Substitutions in a minibinder against RNA 2',3'-cyclic phosphodiesterase

The target is RNA 2',3'-cyclic phosphodiesterase from Prosthecochloris.

Target sequence: MKKRVFIAMPAEEVLRSKASSFREVHRNLPVRWVPPENLHVTLVPPWYCDDVEGIFGKLYDLLDTVKVFDVCFGTISVGPTLKKPRLIWASGGVHDGLGKLQEKLSCLVEPRFDKPEKAFLLHVTLARAKKNRKICLVPEVIDWKVTFHSVRLYESILRPSGAEYRVLCEVELGAE

Starting binder sequence: NKKKKIKKLYKELKKYISEDEAYNLMYIALDGKFGELEDGMFEAPYMTKYSISQKRSLVKEASDNKEAVKIVNEVIDILQ

A model of the two together, with the target as the first chain:
Amino acid sequence: MKKRVFIAMPAEEVLRSKASSFREVHRNLPVRWVPPENLHVTLVPPWYCDDVEGIFGKLYDLLDTVKVFDVCFGTISVGPTLKKPRLIWASGGVHDGLGKLQEKLSCLVEPRFDKPEKAFLLHVTLARAKKNRKICLVPEVIDWKVTFHSVRLYESILRPSGAEYRVLCEVELGAE
Amino acid sequence: NKKKKIKKLYKELKKYISEDEAYNLMYIALDGKFGELEDGMFEAPYMTKYSISQKRSLVKEASDNKEAVKIVNEVIDILQ
């Protein structure tokens, strides 16, 4: 049976702390906050995978020489669009190394599609709107400097109470 | 109007399969945008998007219940 999987970089303590501080300031918003252990940057969105163990080998091969990523999130705003604000996220610029890595990881998805619907956006989802509630949030300029140390293959298990993420594989990125 | 029809089909779907299975099949049909119908299932703005034929294949592989597959294919048809 196929598993629903995605590839992401998990948040470390610095990012979790900054997200927690943001949540404390805005605890009255009508949102469901992403738990600290679920904070991540998605590199490859969910797909249905037949050969999960085959993905492990490909991840190790692709990531063998990849170093830790230093990233800056510059803005907190709503998404996916201003007209349909369903998420609160932190976003930032994508340097060439990260963009190229994301493209290579996207090649693991089978079957392939002709073109991506949207370009890769470096972001961390902080919260999701509650049903039939509006998010009123003025965009904030931030300077969240964080490092990502690993890439994970997650299983996404959908439950009525919310999504549960299970780590299937984790590859540590090289120091330097 | 499409939203109301999809909600009706989701109610009918749950008569044939468990809520967990029904939720997962609707996730496939709606390109991961099922959160507009139910809280908490919106993942990211750039979800992997499958073609219509790929969605039908995934649904057929994910469920042995012929009536459930028929209902979910009707949801896919609405989104064309």

Every structure and every effect on binding here is computed rather than measured, with outcomes reflecting how a structure prediction model scores the interface.

Trial 1 makes Y27D in helix 2 of the binder, and computed binding is about unchanged. The tyrosine lies against target R4 and L158, while aspartate keeps the L158 contact and forms a salt bridge with R4. Other contacts come and go, perhaps cancelling out. The starting design remains the running best.

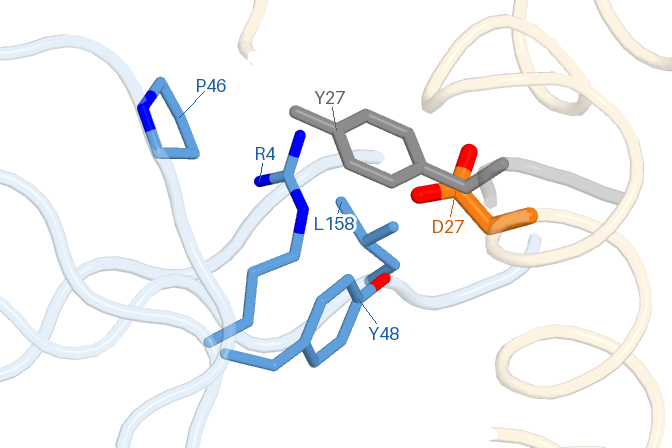
Y27D beside target R4, P46, Y48 and L158, with the old side chain gray, the new one orange and target residues blue. Throughout, dashed lines are the polar contacts of just the one model drawn; some don't hold up in repeat predictions, and the text doesn't count them.

Trial 2, Y50E in the binder's long loop, is predicted to weaken binding and is dropped. The tyrosine rests against target W47, Y48 and P111 and hydrogen-bonds to the Y48 backbone. The glutamate variant cannot be placed reliably, plausibly because a charged group replaces a ring on a largely nonpolar patch.

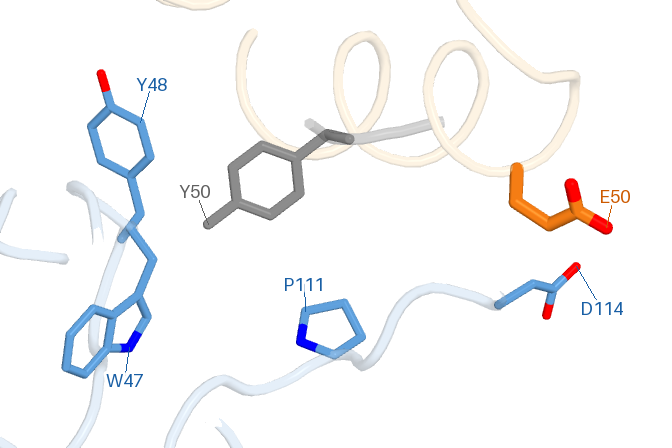
Y50E with target W47, Y48, P111 and D114.

In trial 3, the loop substitution F42D leaves computed binding about level and is not kept. The phenylalanine residue makes a backbone hydrogen bond to target R128. With aspartate the binder shifts, and the new residue only grazes target H40, T42, H123, T125 and R128, forming no salt bridge.

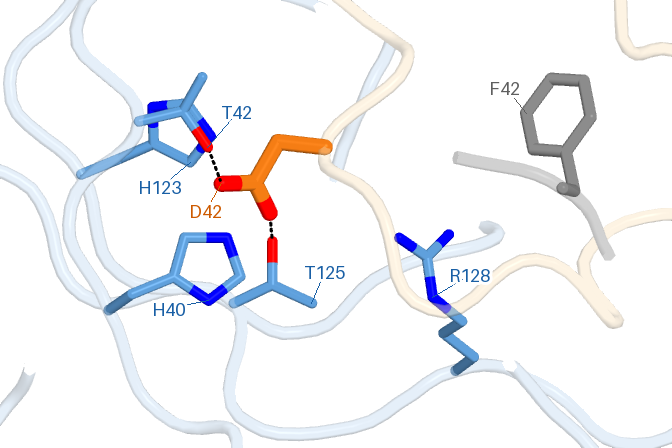
F42D with target H40, T42, H123, T125 and R128.

Trial 4, G35N in helix 3, is inferior by the score and is set aside. The glycine has no stable contact with the target, and the variant's placement is uncertain, so the contacts do not explain the loss.

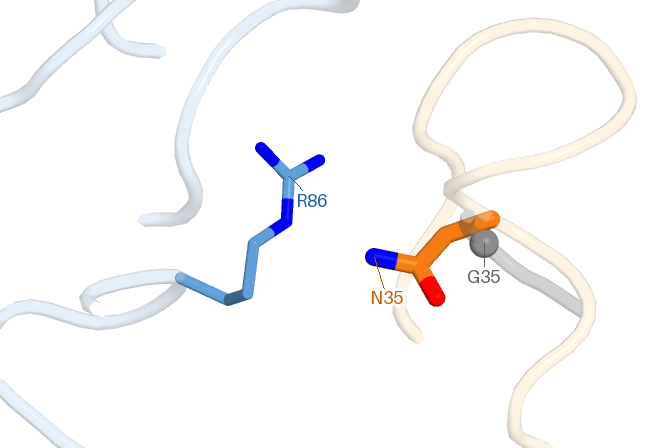
G35N with target R86.

Trial 5 makes D39A, also in helix 3, with no real change in computed binding. Aspartate touches target K131, whereas alanine only brushes K131 and R32. The acidic group appears to contribute little, and the running best stands.

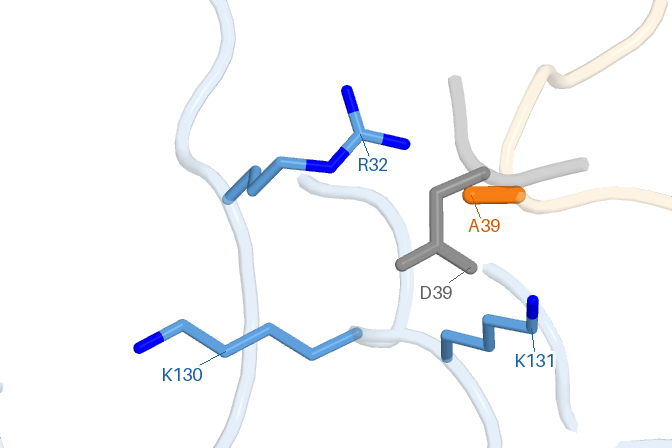
D39A with target R32, K130 and K131.

With N24Y in helix 2, trial 6, computed binding goes down. Asparagine hydrogen-bonds to target R4, and the tyrosine variant finds no dependable binding position. A bulky, rigid ring may be hard to fit here. The substitution is dropped.

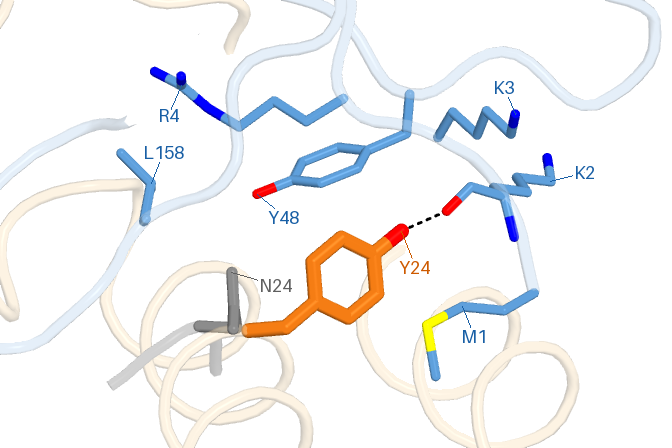
N24Y with target K2, R4, Y48 and L158.

Trial 7, T48F in the loop, is predicted to strengthen binding and becomes the running best. Threonine hydrogen-bonds to the backbone of target P45 and P46 and touches F113. Phenylalanine gives up those bonds but nestles among target V44, P45, W47, V109 and F113. Burying a ring in this hydrophobic cluster probably repays the lost polar contacts. Meanwhile, binder Y27 takes over from N24 in hydrogen-bonding to target R4.

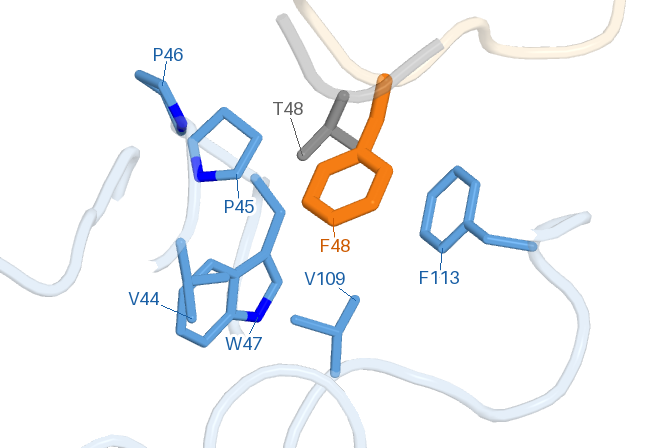
T48F with target V44, P45, P46, W47, V109 and F113.

Trial 8 makes Y27D with F48 in place, and the result is comparable by the score. Aspartate replaces the tyrosine's hydrogen bond to target R4 with a salt bridge, hydrogen-bonds to target Y48 and still touches L158. These polar contacts seem worth about as much as the ring they replace, and the running best keeps Y27.

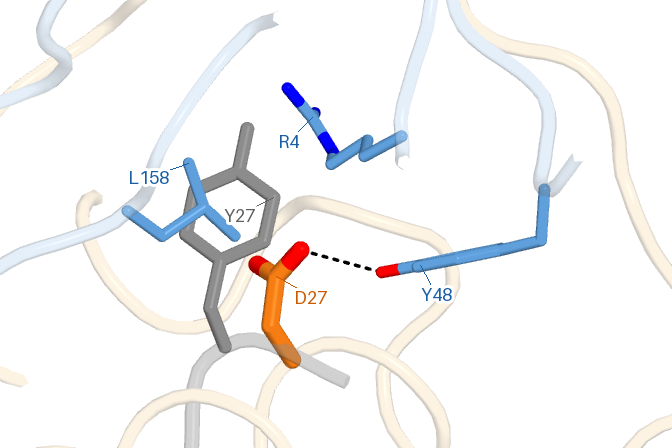
Y27D with target R4, Y48 and L158.

Trial 9 introduces G40D in the loop, and the variant is predicted to bind more weakly. Glycine has no consistent target contact here, and the variant cannot be positioned with confidence, so contacts offer no explanation. The loop may need a backbone shape that glycine adopts more easily. Glycine stays.

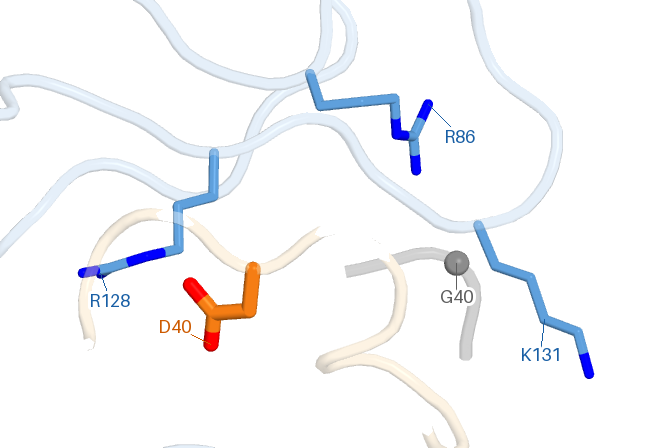
G40D with target R86, R128 and K131.

In trial 10, F48D sends computed binding sharply down. The ring that sits among target V44, P45, W47, V109 and F113 is gone, and no reliable complex emerges. Aspartate would have to shed water to enter this nonpolar site, a likely reason it fares so poorly. Phenylalanine is retained.

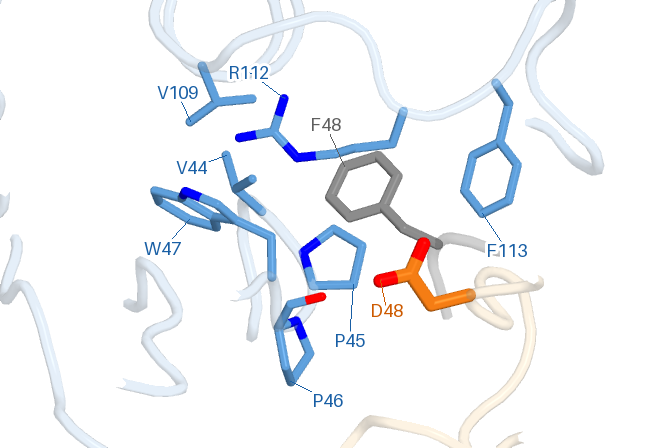
F48D with target V44, P45, W47, V109 and F113.

Trial 11, N24M, is superior by the score and joins T48F in the running best. By now the asparagine only skims target Y48 and L158, whereas methionine lies against target K2 and Y48. The binder shifts, bringing its Y27 onto target P46 and Y48, while its E19, D20 and Y23 lose contacts with target R159 and P160. A flexible nonpolar chain may fit where tyrosine does not, though tyrosine was tried before T48F.

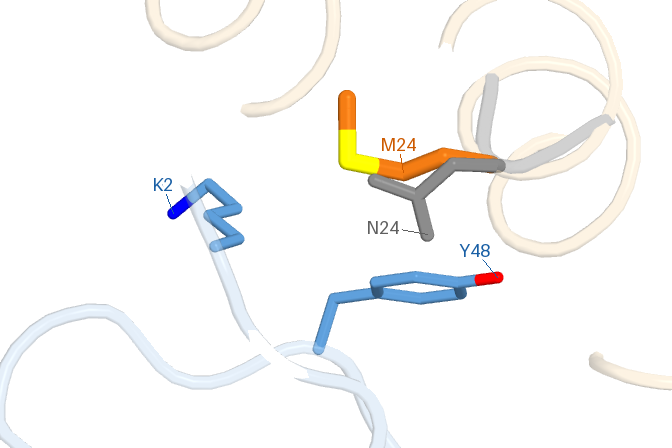
N24M with target K2 and Y48.

Trial 12, the loop substitution K49Y, is predicted to weaken binding greatly and is discarded. Lysine forms a salt bridge with target E117, and its backbone hydrogen-bonds to that of target D114. The tyrosine variant has no trustworthy placement. Losing the charge pair probably matters, and may unsettle the backbone pairing too.

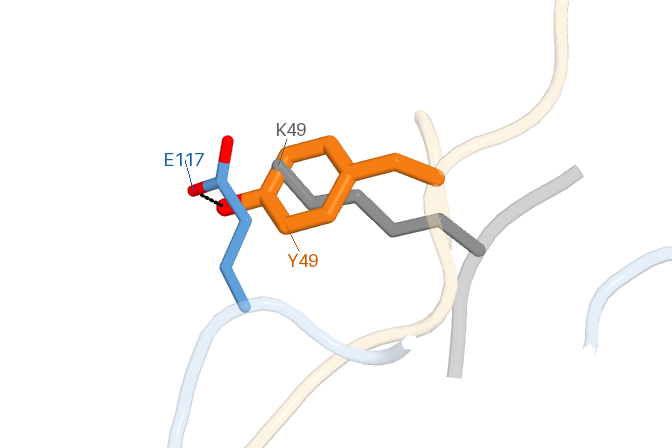
K49Y with target E117.

Trial 13 makes P45L in the binder's loop, which proves far inferior by the score. Proline sits against target W89, L121 and H123, while leucine leaves the binding position unresolved. Since leucine is also hydrophobic, the proline's compact ring and restraint on the backbone are probably what count. Proline stays.

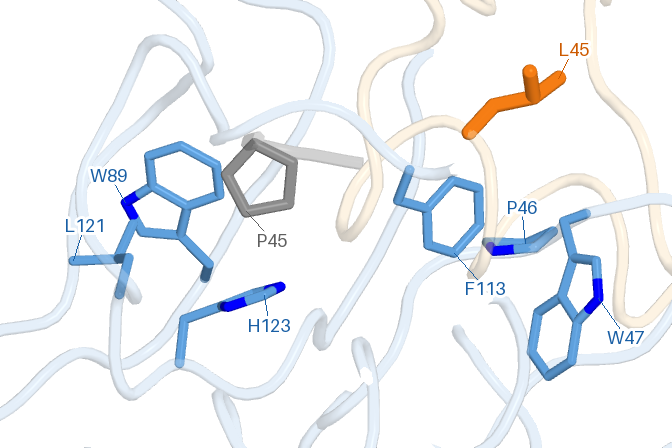
P45L with target W89, L121 and H123.

In trial 14, E36Y in helix 3 lowers computed binding and is not kept. Neither side chain holds a lasting contact with the target. Binder F42 loses its contact with target L87, so the effect may be indirect.

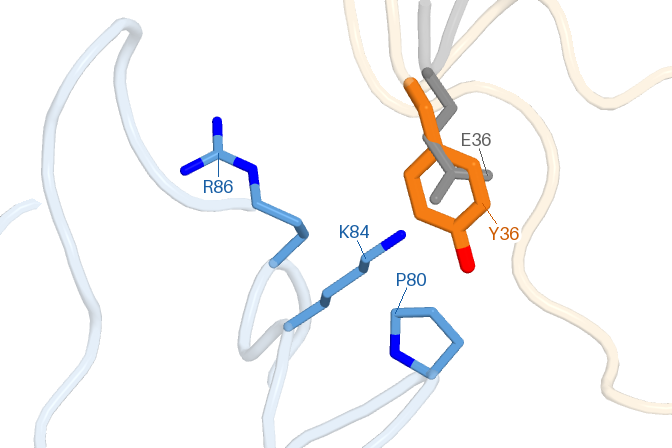
E36Y with target P80, K84 and R86.

The variant in trial 15, Y46N in the loop, is predicted to bind much more weakly. Tyrosine hydrogen-bonds to the backbone of target T42 and lies against target P45, F120 and L121. Asparagine bonds to target R4 instead, the binder moves, and its M24 leaves target K2 and Y48. The short amide apparently cannot supply the tyrosine's reach or nonpolar surface, and the running best is unchanged.

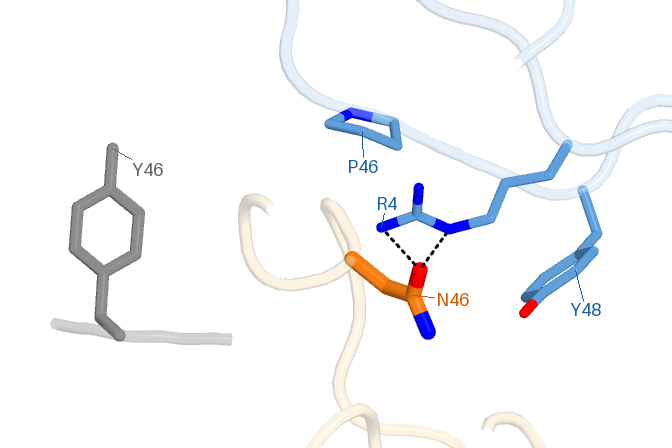
Y46N with target R4, P46 and Y48.

Trial 16 makes Y27D alongside M24 and F48, and computed binding goes up. Here tyrosine contacts target R4, P46 and Y48 and hydrogen-bonds to the P46 backbone. Aspartate forms a salt bridge with R4 and a hydrogen bond to Y48. Binder I28 also gains contact with target Y48, and the backbones of binder G32 and E43 bond to target R4 and R128, respectively. Aspartate has the same polar partners in trial 8, so its benefit probably depends on the shift that accompanies N24M. Y27D enters the running best.

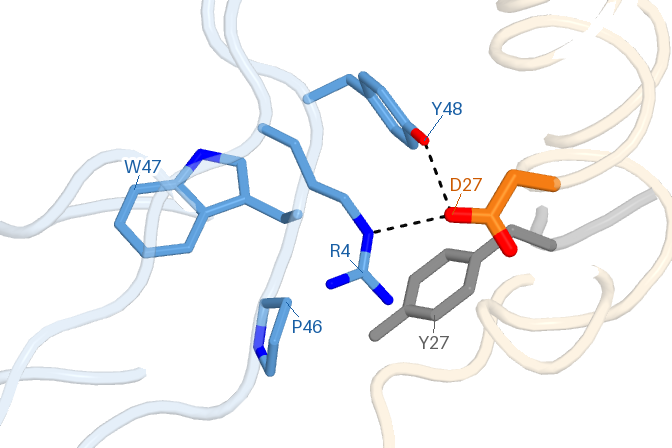
Y27D with target R4, P46, W47 and Y48.

Trial 17, M47H in the loop, makes little difference to computed binding and is not carried forward. Methionine leans on target P46, while histidine makes only glancing contact with target P45 and P116. Binder E36 trades a salt bridge with target R86 for one with K84. The methionine contact seems dispensable, or is offset by such rearrangements.

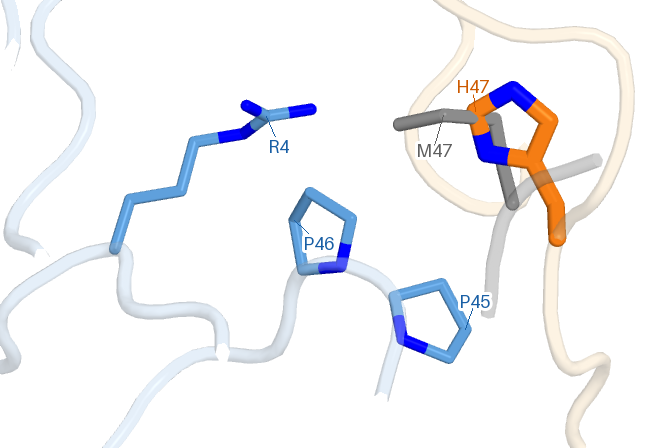
M47H with target R4, P45 and P46.

Trial 18, Y23H in helix 2, is far inferior by the score and is dropped. Both rings touch target L158, so the local contacts do not explain the size of the loss. Backbone hydrogen bonds from binder G40 to target R86 and from binder E43 to target R128 disappear, suggesting that the smaller, more polar ring alters how the binder sits.

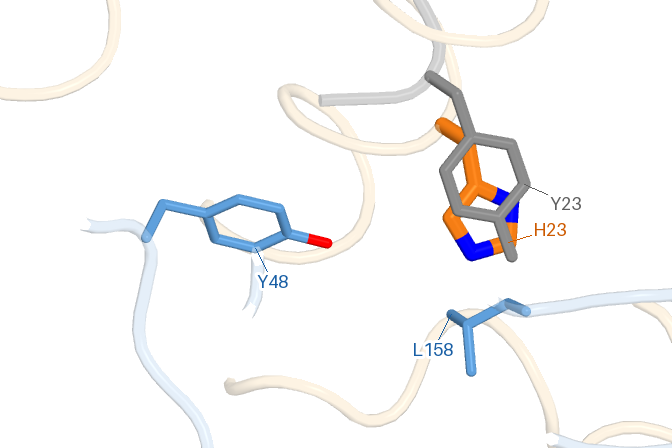
Y23H with target Y48 and L158.

The best design overall carries N24M/Y27D/T48F. It is predicted to bind far more tightly than the start, and its interface is modelled with confidence.

Final binder sequence: NKKKKIKKLYKELKKYISEDEAYMLMDIALDGKFGELEDGMFEAPYMFKYSISQKRSLVKEASDNKEAVKIVNEVIDILQ

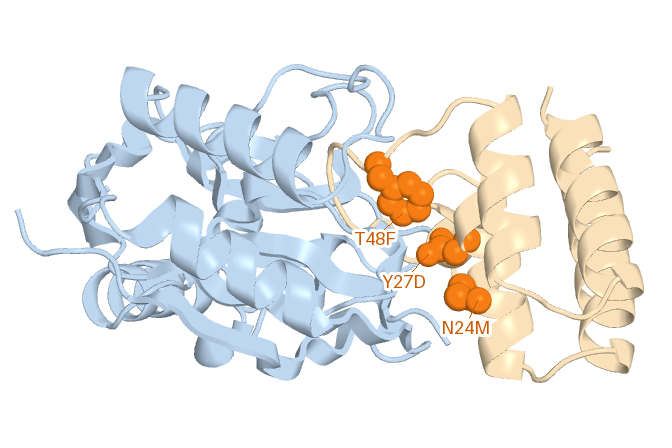
The whole final complex, with the target pale blue, the binder pale orange and the side chains of N24M/Y27D/T48F as orange spheres.

The predictions favor a binder that holds this target with both its long loop and helix 2. In the loop, they favor a hydrophobic ring at position 48, which in the final design meets target P46, W47, Y48 and F113. They also favor proline at 45 against target W89 and H123, tyrosine at 46 against target P45, lysine at 49 opposite target E117, and tyrosine at 50, which ends up beside target E110, R112 and F113.

On helix 2, the preferred set is tyrosine at 23 against target L158, a flexible nonpolar methionine at 24 against target K2 and Y48, and aspartate at 27 pairing with target R4. That aspartate helps only in the design that already has M24, so the two are best considered together.

Binder positions 39, 42 and 47 tolerate the one substitution tried at each. The predictions argue against acidic residues at 48 or 50, smaller polar replacements for the tyrosines at 23 and 46, leucine at 45, tyrosine at 24, 36 or 49, and giving up the glycines at 35 and 40.